Designing a Minibinder for a Marinomonas AraC-Family Regulator

A protein surface rich in arginine and lysine poses an awkward chemical problem. Its charges attract acidic partners, but its long side chains are flexible and well hydrated, and each new contact has to repay the cost of displacing water. The site studied here, on an AraC-family transcriptional regulator from Marinomonas, was such a surface, with glutamines and some nonpolar residues among the charges.

Target sequence: MSPLFNVSQMYGLQTQRLRNVAILTPSIFKIRSGRKRLFWQDDVLEFNASTLLLAKAGHQLTFENEPAKERFSSVKISFLLPPPEEMIQLSIKRADQNRTPQFSPSKALMKSLDFLLQLDISDLSEAAQTYWLHGFYQQLAEAGKLHFIFEGHSISFEQKVTDLMLQAPWKDYQLEQIATYFSMSRATLIRRLKEENTQFRAVLTKVRMNHAIDLIQQGHRQQIDIAVRCGYQSQERFSQRFQKSFGITPSQYIKTL

Starting binder, 63 residues: DEEIIDLYQDNQDEALYNYLRDRGILFNRRELWDMLDFFEDAGGATEQVFRDFLRYLRRKRRR

All structures and outcomes described here came from computation, and none was measured in the laboratory.

In the starting model, the binder's first helix, the following loop and the start of its second helix met target R186, I190 and R201. Its third helix lay against target T205 and the stretch from E236 to K244. A script chose the substitutions, and each design was made from and compared with the baseline, meaning the best design up to that point.

1. The first design changed W to Y at position 33, in the binder's third helix, where tryptophan rested against target E236, R237 and Q240. Predicted binding was essentially unchanged, and the baseline stayed. Tyrosine still lay against E236 and R237 and made a backbone hydrogen bond with Q240, while binder Q9 and E40 lost a contact with target I190 and a hydrogen bond to T205, respectively. A smaller aromatic ring apparently served about as well here.

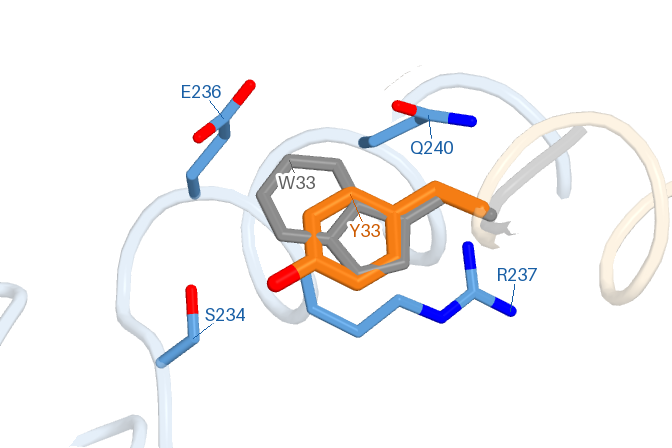
W to Y at position 33 near target E236, R237 and Q240, with the old side chain gray, the new one orange and target residues blue. The close-ups each come from a single predicted structure, whose polar contacts are dashed; the text follows the consensus of the predictions, so the two can differ.

2. This design combined Y to Q at position 8, in the first helix, with N to Q at position 11, in the adjoining loop. Y8 had leaned on target R201 and shared a backbone hydrogen bond with it, and N11 had hydrogen-bonded to target D172 and R201. The design ranked far worse and was dropped. No reliable bound structure emerged. Removing the ring or lengthening the amide could each have disturbed the fit around R201.

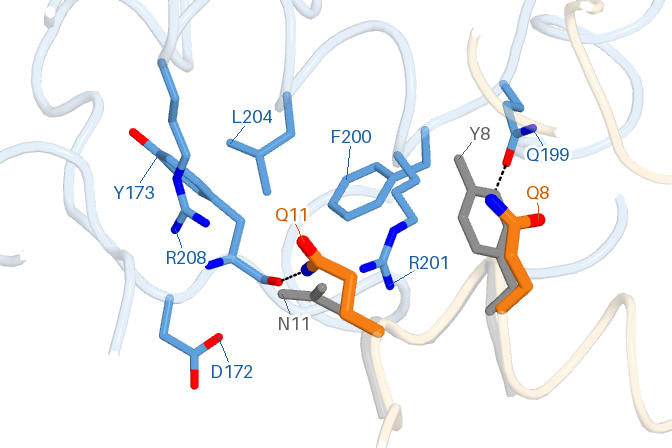
Y to Q at position 8 and N to Q at position 11, with target D172, Y173, Q199 and R201.

3. N to H at position 11 was paired with E to A at position 40. Besides the hydrogen bonds of N11, this put at stake the third-helix glutamate's salt bridges to target R201 and R241 and its hydrogen bond to T205. The modelled interaction got weaker, so the baseline stood. Histidine lay against target F200 and R201 without the asparagine's hydrogen bonds, and alanine only grazed Q199 and A202. Either the lost bonds or the space left by alanine could have been responsible.

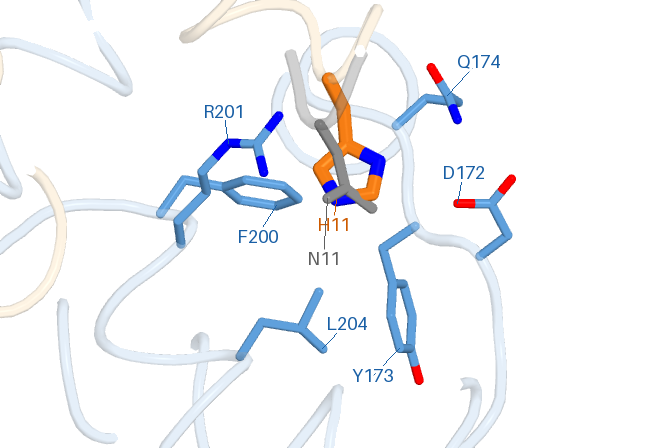
N to H at position 11, with target D172, Y173, F200 and R201.

4. The substitutions were D to W at position 6 and D to Q at position 37. D6, in the first helix, had only brushed target R186, whereas D37, in the third, formed salt bridges with R237 and R241, hydrogen-bonded to Q240 and touched K244. Predicted binding was weaker, and neither change was kept. Tryptophan settled against R186 and gained a backbone hydrogen bond, but glutamine retained only the K244 contact. Losing a negative charge among basic residues probably outweighed the gain, although the changes were not tested separately.

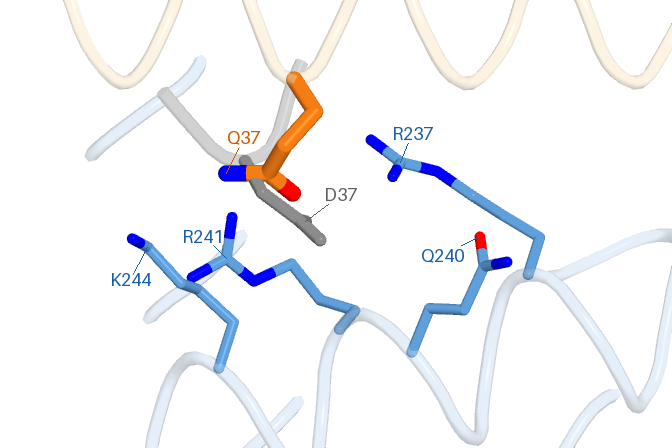
D to Q at position 37, with target R237, Q240, R241 and K244.

5. Next came L to F at position 36 and E to D at position 40, both in the third helix. L36 had rested on target R237, and E40 had reached R201, T205 and R241. This design ranked far below the baseline and was discarded. The model could not place it with confidence. The ring may have crowded R237, or aspartate may have been too short despite keeping the charge.

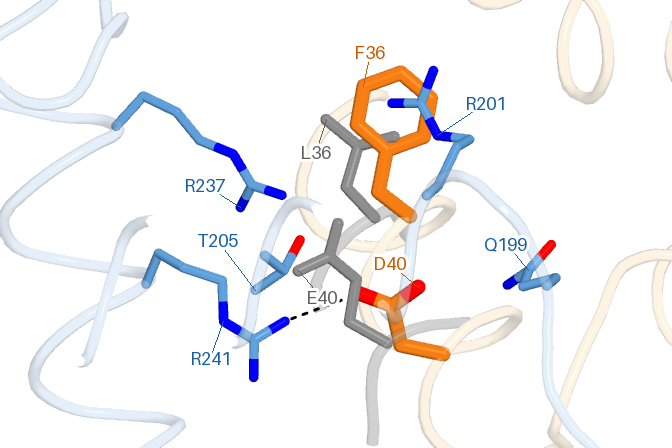
L to F at position 36 and E to D at position 40, with target R201, T205, R237 and R241.

6. This design carried W to R at position 33, D to Q at position 37 and G to W at position 44. W33 and D37 had both engaged target R237 and Q240, while G44, in the loop after the third helix, lay at the fringe of Q199. The modelled interaction became much weaker, and the baseline was retained. With no dependable pose, the cause was uncertain, but adding a positive charge and removing a negative one beside R237 plausibly created repulsion.

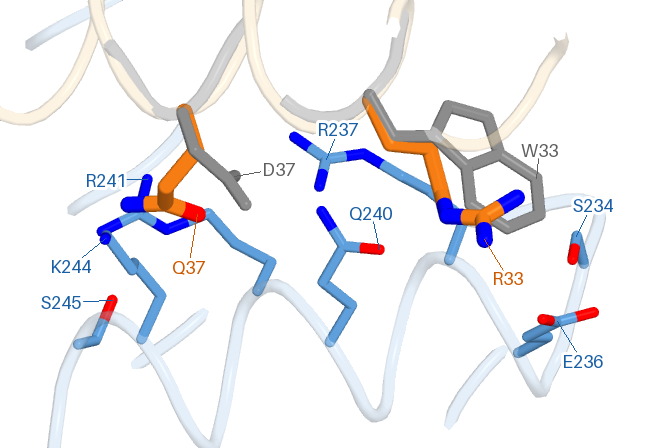
W to R at position 33 and D to Q at position 37, overlaid on the baseline pose with target E236, R237, Q240 and R241.

7. A single substitution, N to D at position 11, replaced the amide that hydrogen-bonded to target D172 and R201. The design ranked worse and was set aside. Aspartate formed a salt bridge with R201 and touched F200, but the bond to D172 disappeared, as did those from binder D34 to target Q240 and from binder E40 to target T205. Aspartate resembles asparagine in shape but cannot ordinarily donate a side-chain hydrogen bond, and its charge may have been unwelcome near D172.

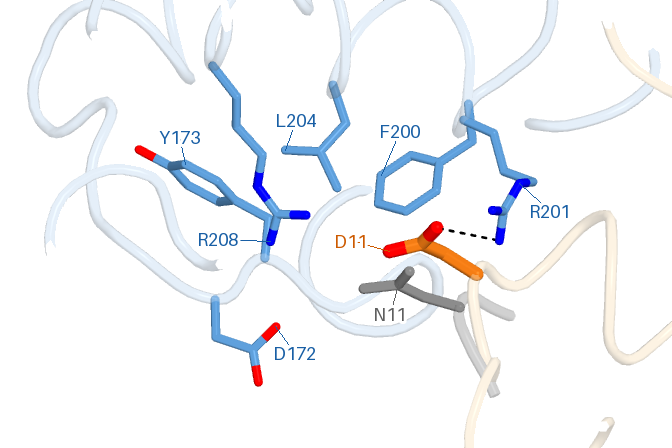
N to D at position 11, with target D172, Y173, F200 and R201.

8. Q to G at position 9 accompanied L to V at position 36 and D to N at position 37. Q9 had touched target I190, L36 had touched R237, and D37 had paired with R237 and R241. Predicted binding fell sharply, leaving the baseline in place. No convincing complex was obtained. Asparagine removed the charge, and glycine and valine both favor helices less than the residues they replaced, so several explanations remained open.

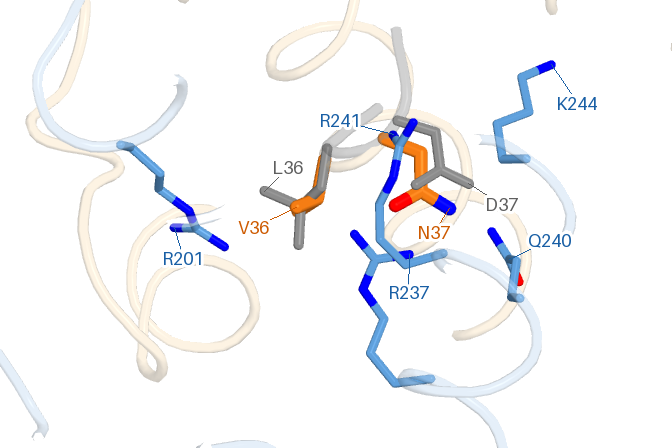
L to V at position 36 and D to N at position 37, overlaid on the baseline pose with target R201, R237, Q240 and R241.

9. The changes here were D to Q at position 13, R to V at position 30 and L to Y at position 36. D13, in the second helix, had a salt bridge to target R201. R30, in the third, had one to E236 and a hydrogen bond to Q240, and L36 lay against R237. The design ranked much worse and was not carried forward. Its placement was uncertain, perhaps because charge pairs were removed on different helices at once, though the bulky tyrosine could also have interfered.

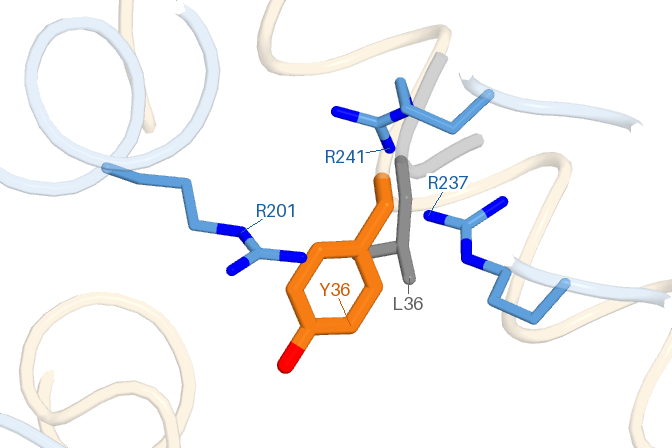
L to Y at position 36, with target R201, R237 and R241.

10. This design joined Q to W at position 9, D to Y at position 10 and W to T at position 33. The original residues had contacted target I190, R186 and the patch around R237, respectively. The modelled interaction weakened greatly, and the baseline held. There was no trustworthy structure to inspect. Loss of the salt bridge from D10, crowding by adjacent new rings and removal of the broad surface of W33 were all possible causes.

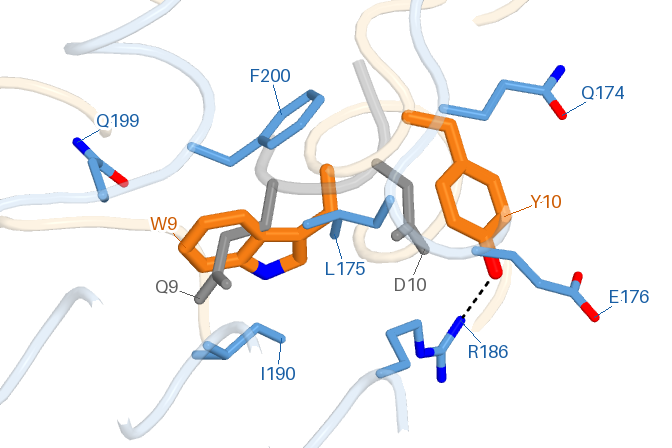
Q to W at position 9 and D to Y at position 10, with target L175, R186 and I190.

11. E to M at position 40 was tested alone. Glutamate had made salt bridges with target R201 and R241 and a hydrogen bond to T205. Predicted binding was stronger, and this design became the baseline. Methionine fitted against R201, A202, T205 and R241. Binder Y8 gained a hydrogen bond to target Q199, binder D13 and L36 gained contacts with target R237 and R201, respectively, and binder A45 lost its bond to Q199. A long nonpolar chain probably suited the hydrocarbon portions of these neighbors without the cost of dehydrating a carboxylate. The shorter alanine and aspartate tried earlier would have covered less of this surface.

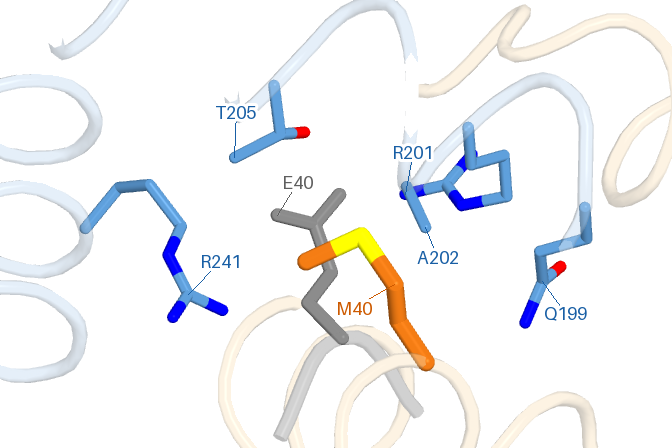
E to M at position 40, with target R201, A202, T205 and R241.

12. The baseline, now carrying M40, received E to R at position 2, Q to S at position 12 and T to D at position 46. E2 and T46 had no persistent target contact, and loop residue Q12 now only skimmed target D172, Q174 and R201. The design ranked better, and all three substitutions were adopted. R2 and D46 still made no lasting contact, and S12 stayed peripheral. Binder N11 gained a hydrogen bond to the backbone of target Y173 and binder M40 a backbone bond with Q199, while the recent contacts of D13 and L36 faded. The new side chains' own contacts did not explain the improvement, which may have been indirect.

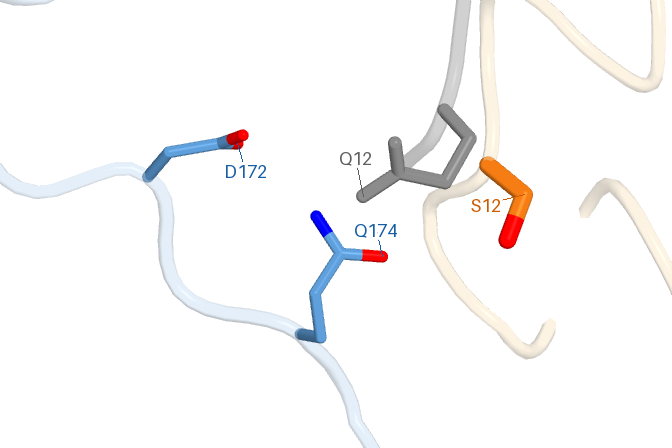
Q to S at position 12, with target D172 and Q174.

13. D to P at position 10 was combined with R to K at position 30 and D to E at position 37. D10 had a salt bridge to target R186 and a main-chain hydrogen bond with L175, R30 paired with E236, and D37 paired with R237 and R241. Predicted binding was far weaker, and the baseline was kept. The binder could not be positioned reliably. Proline lacks both the charge and the backbone NH of aspartate, while the other substitutions preserved charge but altered geometry, so any could have contributed.

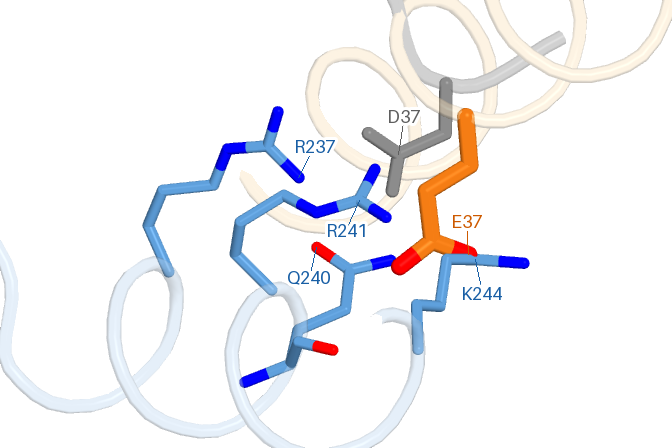
D to E at position 37, overlaid on the baseline pose with target R237, Q240, R241 and K244.

14. This design had N to T at position 11, D to S at position 37 and G to A at position 44. N11 had hydrogen-bonded to target Y173 and R201, D37 had paired with R237 and R241, and G44 had scarcely met Q199. It ranked far worse and was rejected. No credible pose was found. Threonine and serine probably could not reproduce the polar contacts at positions 11 and 37, though an effect of alanine could not be excluded.

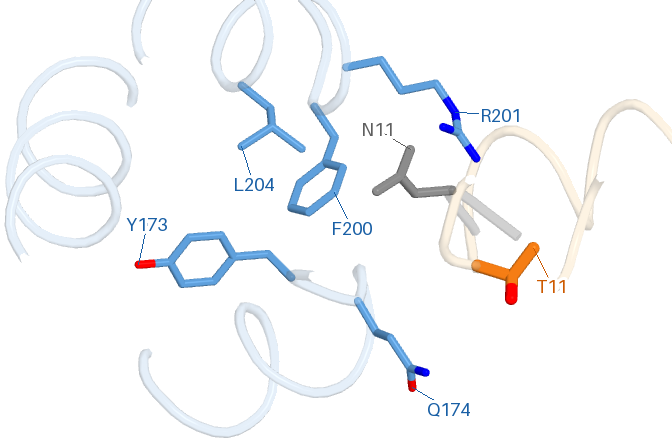
N to T at position 11, with target Y173, F200 and R201.

15. F to L at position 39, in the third helix, was paired with G to V at position 44, in the following loop. Both original residues had only glancing contact with target Q199. The modelled interaction got stronger, and this design became the baseline. Valine nestled against target K194 and N197, and binder L39 and G43 made backbone hydrogen bonds with Q199. Binder R30 and D37 also regained hydrogen bonds to target Q240. The pair seemed to seat the helix end and loop more closely, but their separate contributions were unknown.

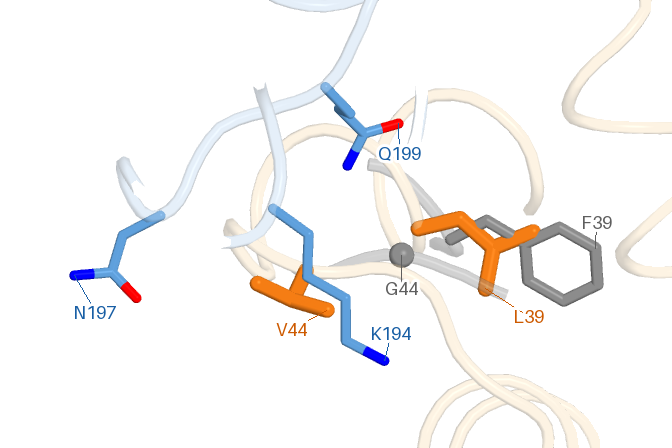
F to L at position 39 and G to V at position 44, with target K194, N197 and Q199.

Design 15 was the best overall. It carried R2, S12, L39, M40, V44 and D46, ranked far better than the starting binder and had a confidently predicted interface.

Final binder sequence: DREIIDLYQDNSDEALYNYLRDRGILFNRRELWDMLDFLMDAGVADEQVFRDFLRYLRRKRRR

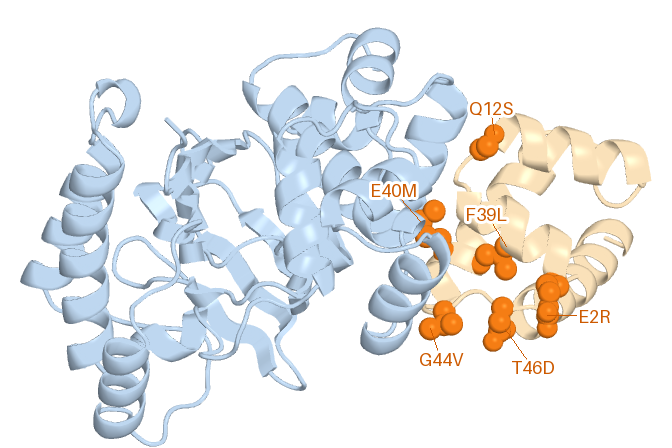
The final complex, with the target pale blue, the binder pale orange and the side chains that differ from the start as orange spheres.

The predictions favored a binder that surrounded target R201 with an aromatic ring at position 8, asparagine at 11 and an acid at 13. They also favored keeping D10 opposite target R186, R30 opposite E236, and D37 and D41 at the basic patch around R241. Every design that replaced D37 ranked worse, although each carried other substitutions too. Position 33 accepted either tryptophan or tyrosine, and leucine remained the best-supported choice at 36. Position 40 did best with long, nonpolar methionine against target R201, A202 and T205, and L39 together with V44 suited the edge formed by K194, N197 and Q199. The predictions argued against stripping the established charge pairs around this nonpolar contact, shortening residue 40, or adding an acid wherever an arginine was near: position 11 fared better with a neutral amide, and position 40 fared better without its salt bridges.